# An antibody Fv against bacterial Cys-tRNA(Pro)/Cys-tRNA(Cys) deacylase

Our starting design was an antibody Fv that sat against bacterial Cys-tRNA(Pro)/Cys-tRNA(Cys) deacylase, using all three heavy-chain CDR loops and the region around CDR-L2. Every structure and binding verdict here came from computation, not measurement.

The target: MVGRETRRYNASMSKSKHVSETPATQFLRRHKVEFGEHPYDYVDHGGTEESARQLGVDEHRVIKTLVMEDEHAKPLIVLMHGDRTVSTKNLARQTGAKRIEPCKPEVANRHSGFLVGGTSPFGTRKAMPVYVESSILDLDVIYLNGGRRGYLVSIDPKLLTGLLNAKSVQCASVD

The starting design: VH: EVQLVQSGAEVKKPGESLKISCKGSGYTFTKFVIGWVRQMPGKGLEWMGIIDPRDSETRYSPSFQGQVTISADKSISTAYLQWSSLKASDTAMYYCARVNPFFGHFFFWGQGTLVTVSS VL: DIQMTQSPSSLSASVGDRVTITCRASQSIKKKLNWYQQKPGKAPKLLIYAASVRQSGVPSRFSGSGSGTDFTLTISSLQPEDFATYYCQQGYGDPWTFGQGTKVEVK

Modelled complex:
């Protein structure tokens, strides 16, 4: 969507007056990505189920940004549907790692430069390999954390490979 | 549970004023844009305008600019649609809804308020 | 204003039928096309936004497609609860505008 060419892109309301920029939105703007902004009330431990409920969207389209580490404690990002979990065994096999585990929250914060609950794959403090669950790329709209708690951005998921050099993997599990 | 509860039906005469309400609950009212939609008897849907309840910034459809006032009182989580002088042609169902301004859609609707204006 | 024209204005169908409703915009609206269902005496309900994205809780028998000026809502196997009026709406240009509606009636 180009947006803005008819009535300044259907921005009847100013986007910037309600949300401060984050490193994630700054990244997206530098790359001239058109994205939607979707604030909501952050709920501790509410996860993607709660943000999906508040925004009235399918949790399958709300994407978790998970900071994980391999057996050498090297960080990586996995993008996964809100209503699926990561098979770390399948992910390790496909990345060539011996073992992959989630980072503890404080470790994830240090690597990404975001607080857990607001972690975005865009504009991270450290460059990390990004892996995306392949079925995410089949969607036409997704919602990701925008770099602060209580704030999602919507984008075309097909942009992930170019913007982040994201590598497609098949690691979704229903449990 | 998210709800938008609108005030009850109104029967009015031409020239009278009216203010109808839309109260949001189950969410933080100031986080979401509210829109108003008119449906005249037997007719389709018409977008009237939107309001951001945080600062009361409003945008009107040109057809309704100057014809109605859209406002909000964030302290009681309520949006309003108001006429200073009703006309018979204002007879319609009026809906409020939560709006996603990026995609331009109305994703959660109030139950509607029927306004009848007749001599 | 961007005019939205639906076809047909009404149709009769039986449970189990495949129903197709089209919507044409007077100029490109890219993919900012939304579909609503409205039953008598009830508020409209969002079915599809962004041309093809199903709203949360909407059955998979509803699908949307299209881009630019021509859009389609499809109900793959009509159910008794699907007899209603359907509206398309563009969220691209100011003012946002609706189609005139398509009434789906029991045959």
């Amino acid at each position: 969507m180009v947006g803005r060419e008819t009535r300044r892109y259907n921005a009847s309301m100013s986007k910037s007056k309600h949300v401060s920029e984050t490193p994630a939105t700054q990244f997206l703007r530098r790359h001239k990505v058109e994205f939607g902004e979707h604030p909501y009330d952050y709920v501790d431990h509410g996860g993607t189920e709660e943000s999906a409920r508040q925004l009235g969207v399918d949790e399958h389209r709300v994407i978790k940004t998970l900071v994980m580490e391999d057996e050498h404690a090297k960080p990586l990002i996995v993008l996964m549907h809100g209503d699926r979990t990561v098979s770390t065994k399948n992910l390790a096999r496909q990345t060539g790692a011996k073992r992959i585990e989630p980072c503890k929250p404080e470790v994830a914060n240090r690597h990404s430069g975001f607080l857990v609950g607001g972690t975005s794959p865009f504009g991270t403090r450290k460059a990390m390999p990004v892996y995306v669950e392949s079925s995410i790329l089949d969607l036409d709209v997704i919602y990701l954390n925008g770099g602060r708690r209580g704030y999602l951005v919507s984008i075309d998921p097909k942009l992930l490979t170019g913007l982040l050099n994201a590598k497609s993997v098949q690691c979704a599990s229903v449990d | 549970e998210v709800q938008l509860v609108q005030s009850g039906a109104e029967v009015k005469k031409p020239g009278e004023s009216l203010k109808i309400s839309c109260k949001g609950s189950g969410y933080t009212f100031t986080k979401f844009v509210i829109g108003w939609v008119r449906q005249m008897p037997g007719k389709g849907l018409e977008w009237m305008g939107i309001i951001d309840p945080r600062d009361s910034e409003t945008r009107y459809s040109p057809s309704f600019q100057g014809q109605v006032t859209i406002s909000a009182d964030k302290s009681i989580s309520t949006a309003y649609l108001q006429w200073s002088s009703l006309k018979a042609s204002d007879t319609a169902m009026y809906y409020c809804a939560r709006v996603n301004p990026f995609f331009g859609h109305f994703f959660f609707w109030g139950q509607g308020t029927l306004v009848t204006v007749s001599s | 204003d961007i005019q939205m024209t639906q076809s047909p204005s009404s149709l009769s169908a039986s449970v189990g039928d495949r129903v197709t409703i089209t919507c044409r915009a007077s100029q490109s609206i890219k993919k900012k096309l939304n579909w609503y269902q409205q039953k008598p005496g009830k508020a409209p309900k969002l079915l599809i936004y962004a041309a093809s994205v199903r709203q949360s809780g909407v059955p998979s028998r509803f699908s949307g497609s299209g881009s630019g000026t021509d859009f389609t809502l499809t109900i793959s196997s009509l159910q008794p609860e699907d007899f209603a009026t359907y509206y398309c709406q563009q969220g691209y240009g100011d003012p946002w505008t609706f189609g005139q509606g398509t009434k789906v009636e029991v045959k």

Numbering is sequential along each chain; H: and L: mark the binder's heavy and light chains, and target residues have no prefix.

CDR-H1 lay over Tyr40 and Asp41, while H:Asp52, H:Asp55 and H:Glu57 in CDR-H2 formed salt bridges with Lys17. In CDR-H3, H:Phe102 covered Phe35 and Gly36, and H:Phe103 met the strand residues His38 and Tyr143. CDR-L2 reached Gly56, Asp140 and their neighbours.

## Trial 1

We began with H:Lys31Asn, H:Glu57Lys, L:Lys32Arg and L:Val53Ala, which scored far below the starting design. The variant could not be placed reliably, so only the old contacts offered clues. H:Lys31 had rested against Tyr40 and Asp41, and L:Val53 against Arg61 and Val141. H:Glu57 had paired with Lys17, so reversing its charge may have introduced repulsion.

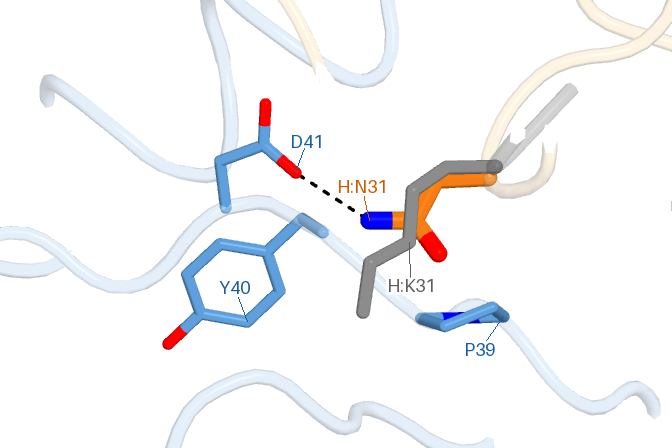
H:Lys31Asn beside Pro39, Tyr40 and Asp41, with the old side chain gray, the new one orange and target residues blue. Here and below, any dashes link polar atoms that lie close in one sampled model; the text goes by what most predictions agree on, which may be fewer bonds.

## Trial 2

With H:Thr28Arg, H:Lys31Leu and H:Arg54Glu, computed binding went up sharply. In CDR-H1, H:Arg28 replaced a hydrogen bond to Asp41 with a salt bridge, and H:Leu31 offered Tyr40 and Asp41 a nonpolar surface. H:Arg54 had grazed His18, whereas the glutamate grazed Lys17, whose charge plausibly suited it.

The pose also shifted, bringing H:Phe108 onto Gly56 and L:Ser56 onto Asp58. No single change could claim the gain, and all three went forward as the current lead.

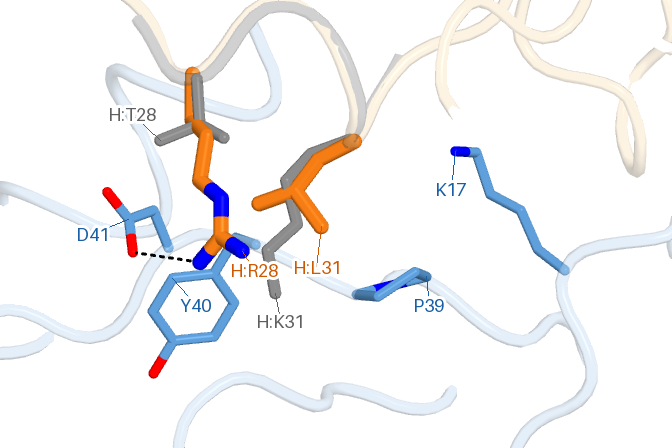
H:Lys31Leu and H:Thr28Arg with Lys17, Pro39, Tyr40 and Asp41.

## Trial 3

The predicted effect of H:Phe108Leu with L:Tyr92His was strongly negative. Leucine lost the ring's contact with Gly56, and histidine lost a faint one with Asn10. Elsewhere, H:Asn100 and H:Phe103 both let go of His38. Glycine leaves its backbone accessible, and a flat ring may have covered it better than a branched side chain.

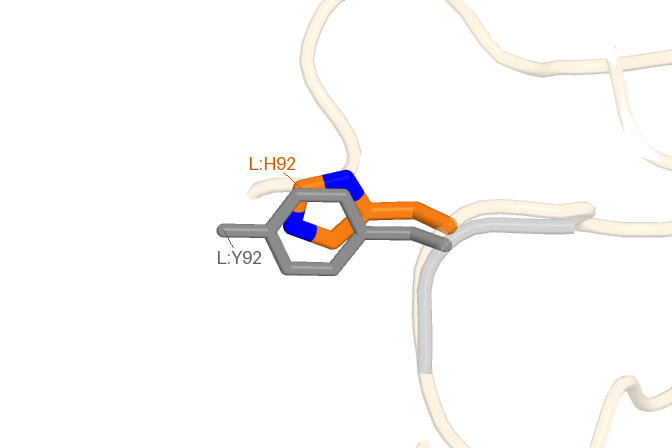
L:Tyr92His, with no target residue near enough to draw.

## Trial 4

H:Arg28Thr, H:Thr30Ala and H:Phe32Tyr, all in CDR-H1, were expected to reduce affinity greatly. No dependable pose emerged. Threonine could not supply the salt bridge to Asp41, and tyrosine added a hydroxyl to a ring that had met nonpolar Leu55. Either might have hurt. H:Thr30 had bonded to Lys17 through its backbone, which alanine could in principle also do.

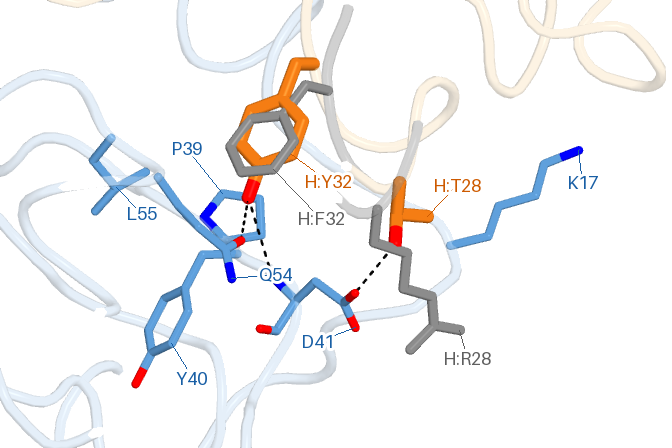
H:Phe32Tyr and H:Arg28Thr with Lys17, Tyr40, Asp41, Gln54 and Leu55.

## Trial 5

Next came H:Phe32Trp, H:Phe102His and L:Arg54His, and computed binding went down steeply. The binder's placement was uncertain. Tryptophan may have been too bulky beside Leu55, or histidine too polar to replace H:Phe102 along Glu34, Phe35 and Gly36. L:Arg54 had only brushed Arg61.

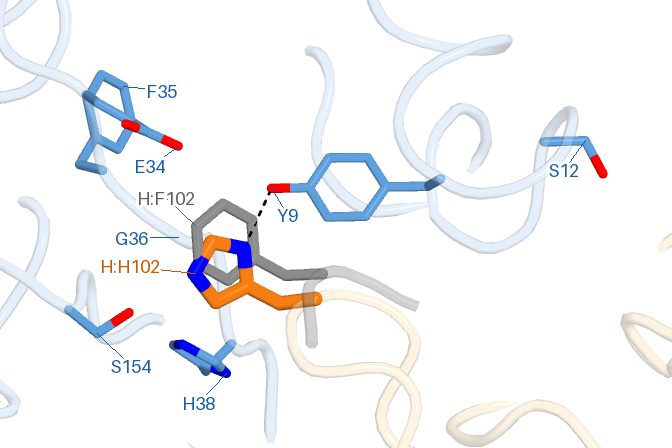
H:Phe102His with Glu34, Phe35, Gly36, His38 and nearby target residues.

## Trial 6

A variant carrying H:Arg59Leu, H:Phe102Ile, H:Phe103Ser and L:Arg54Tyr scored far below the current lead. It too lacked a trustworthy pose. The arginines had made only marginal contacts, so suspicion fell on losing the two CDR-H3 rings. Serine in particular seemed too small to cover His38 and Tyr143.

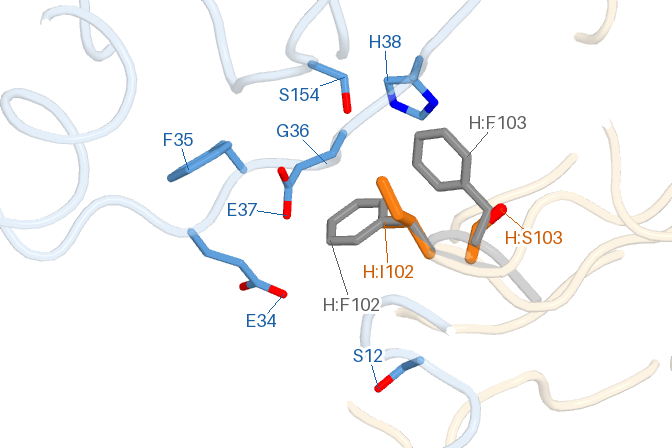
H:Phe102Ile and H:Phe103Ser, laid onto the earlier design's pose, near Glu34 through His38, Ser12 and Ser154.

## Trial 7

For H:Val99Pro with L:Asp94Leu, the predicted effect was positive, and both joined the current lead. In CDR-L3, aspartate had found no lasting partner, but leucine settled against Met13, a natural hydrophobic pairing. Neither H:Val99 nor H:Pro99 held the target, so contacts could not explain any contribution from proline. The gain came despite H:Asp52 losing a contact with Lys15.

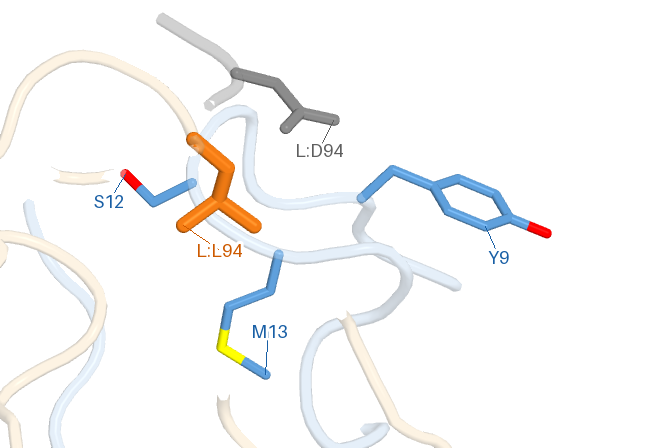
L:Asp94Leu beside Tyr9, Ser12 and Met13.

## Trial 8

H:Gly26Arg, H:Phe103His, H:Phe107Val and H:Phe108Met together sent computed binding far down. H:Arg26 kept the backbone hydrogen bond to Arg53, and H:Val107 still met Gly56. However, H:His103 traded packing against His38 and Tyr143 for a hydrogen bond to Tyr143, and H:Met108 only skimmed Arg53 and Gly56. The pose moved, and H:Asn100 released His38. The new polar bond perhaps could not repay the lost aromatic packing.

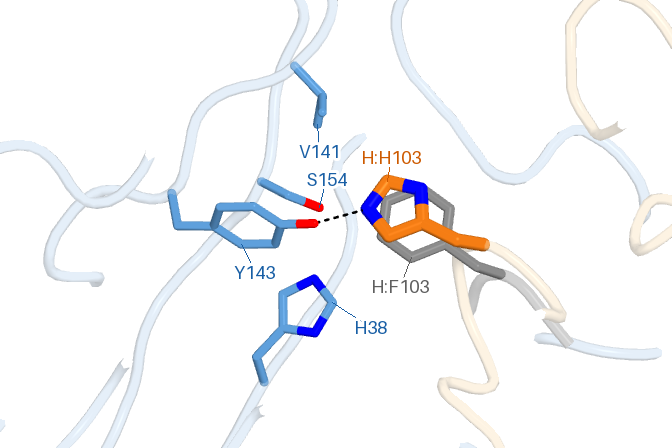
H:Phe103His among His38, Val141, Tyr143 and Ser154.

## Trial 9

H:Ile50Asn and H:Arg59Asn left computed binding about level, and were not kept. These CDR-H2 positions gave up their contacts with Met13 and Ser14, respectively. That suggested their hold on this target loop contributed little: a visible contact need not be a valuable one.

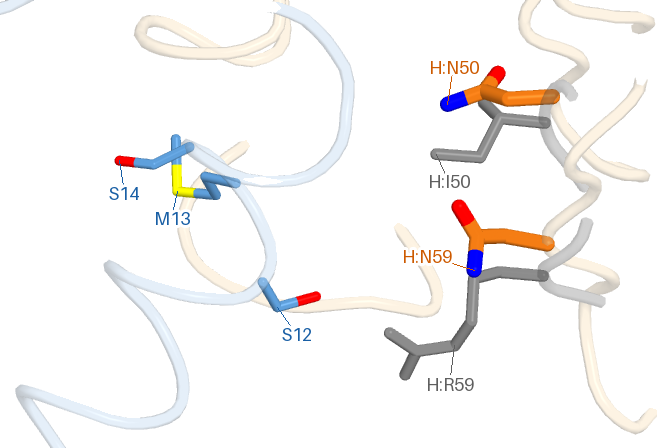
H:Arg59Asn and H:Ile50Asn with Ser12, Met13 and Ser14.

## Trial 10

The pair H:Arg28Tyr and H:Arg59Leu was expected to reduce affinity. Tyrosine stayed against Asp41 but could not form the salt bridge. Leucine left Ser14 for a glancing contact with Met13, and H:Asp52 lost its salt bridge to Lys17. Since replacing H:Arg59 had just been tolerated, the missing charge pairs seemed the likelier cause.

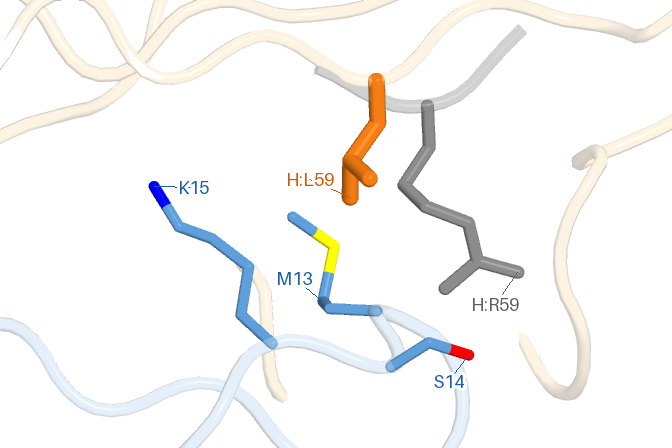
H:Arg59Leu near Met13, Ser14 and Lys15.

## Trial 11

Three reversions, H:Leu31Lys, H:Glu54Arg and H:Pro99Val, came with H:Phe107Tyr, and the result scored far below the current lead. H:Lys31 kept Asp41 but lost Tyr40, while H:Arg54 put a positive charge near Lys17, a plausible source of repulsion. The pose shifted, and H:Phe32 slid from Leu55 to Gln54. H:Tyr107 kept Gly56 and added Leu55, though its own effect could not be separated.

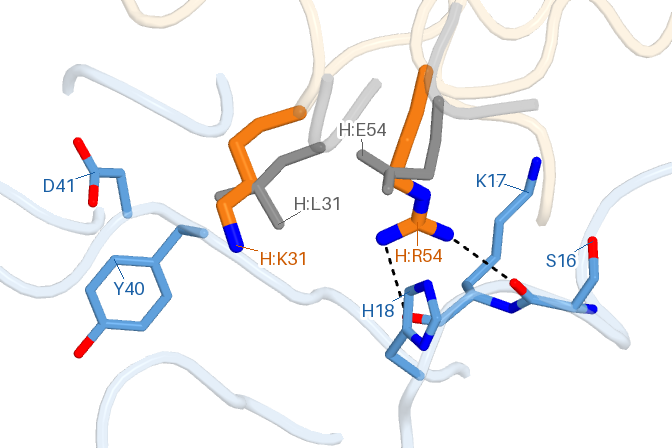
H:Leu31Lys and H:Glu54Arg with Ser16, Lys17, His18, Tyr40 and Asp41.

## Trial 12

When H:Phe108Leu was paired with L:Gln55Leu, the predicted effect was large and negative. Both positions lost Gly56, which the ring had covered and the glutamine had hydrogen-bonded. As the binder shifted, H:Asn100 swapped His38 for the backbone of Leu55, H:Phe32 moved from Leu55 to Tyr40, and H:Gly26 released Arg53. The contacts at Gly56 may therefore have helped orient the whole Fv.

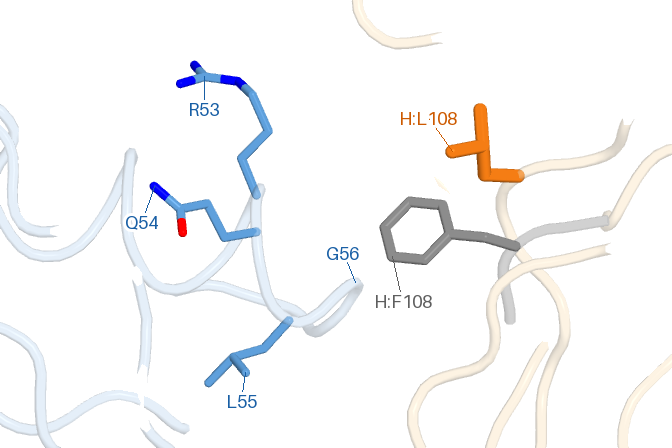
H:Phe108Leu with Arg53, Gln54, Leu55 and Gly56.

## Trial 13

With H:Phe108Tyr, L:Gln55Leu, L:Ser56Tyr and L:Tyr92Asp, computed binding went down. H:Tyr108 stayed on Gly56 and added a hydrogen bond to the backbone of Arg53. L:Tyr56 retained Asp58, and L:Asp92, like its predecessor, had no stable partner. The evident loss was the bond from L:Gln55 to Gly56. Keeping a ring over that glycine might explain why the drop was smaller than in trial 12.

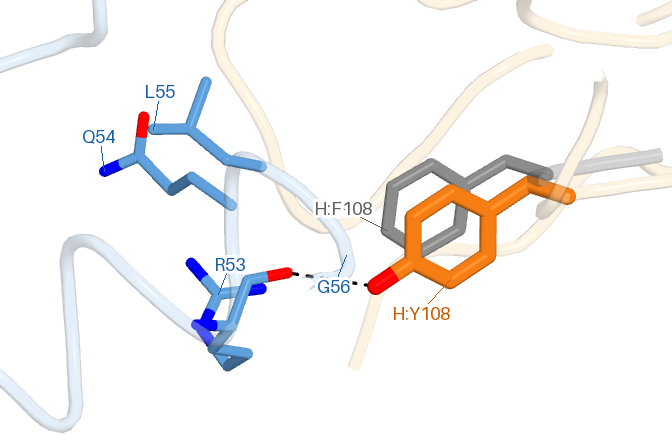
H:Phe108Tyr beside Arg53, Gln54, Leu55 and Gly56.

## Trial 14

H:Asn100Leu, H:His105Asn, H:Phe107Tyr and L:Val53Ala were expected to enhance affinity, and all were kept. H:Leu100 exchanged a hydrogen bond to His38 for packing against His38 and Leu55, while H:Phe103 gained Val141 and Ser154, and H:Phe32 gained Tyr40. Broader nonpolar contact was a plausible explanation.

L:Ala53 gave up valine's packing but bonded to Asp140 through its backbone. H:Tyr107 stayed on Gly56, and H:Asn105 had no lasting contact. Notice that L:Val53Ala and H:Phe107Tyr had both appeared in losing variants: a group's outcome did not settle each member's worth.

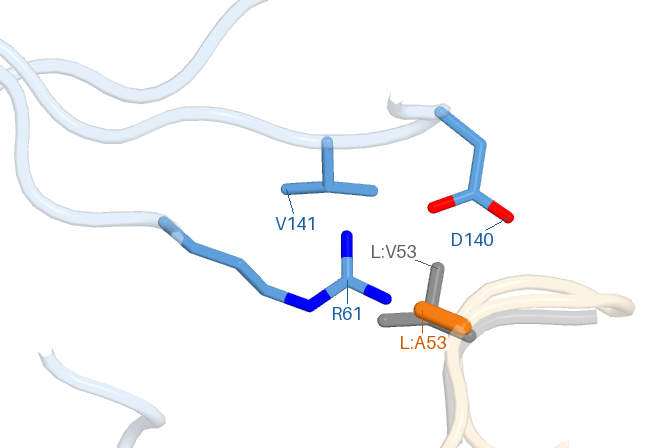
L:Val53Ala with Arg61, Asp140 and Val141.

## What the target favored

The design from trial 14 was the best overall, scoring far above the start with a confidently predicted interface. It carried the changes from trials 2, 7 and 14, although L:Leu94 no longer held Met13 steadily.

Its sequence: VH: EVQLVQSGAEVKKPGESLKISCKGSGYRFTLFVIGWVRQMPGKGLEWMGIIDPEDSETRYSPSFQGQVTISADKSISTAYLQWSSLKASDTAMYYCARPLPFFGNFYFWGQGTLVTVSS VL: DIQMTQSPSSLSASVGDRVTITCRASQSIKKKLNWYQQKPGKAPKLLIYAASARQSGVPSRFSGSGSGTDFTLTISSLQPEDFATYYCQQGYGLPWTFGQGTKVEVK

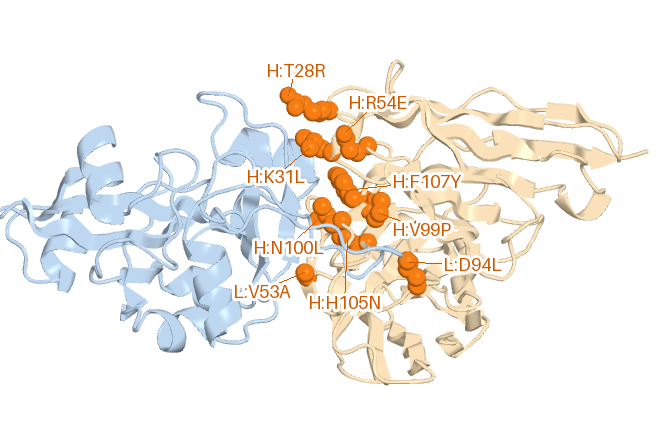
The final complex, with the target pale blue, the binder pale orange and side chains that differ from the start as orange spheres.

Because changes always came in groups, the lessons remained inferences. The predictions favored a nonpolar centre: phenylalanines at H:102 and H:103 along the surface around Gly36, His38 and Tyr143, leucine at H:100 against His38 and Leu55, and H:Leu31 and H:Phe32 over Tyr40. At Gly56, they favored an aromatic ring at H:108 and a hydrogen-bonding glutamine at L:55.

Around that centre, they favored complementary charges, with arginine at H:28 for Asp41 and acidic residues at H:52, H:55 and H:57 for Lys17. H:50 and H:59 appeared more forgiving. The things to avoid, by these predictions, were positive charge near Lys17, leucine at L:55, and smaller or more polar replacements for the rings at H:102, H:103 and H:108.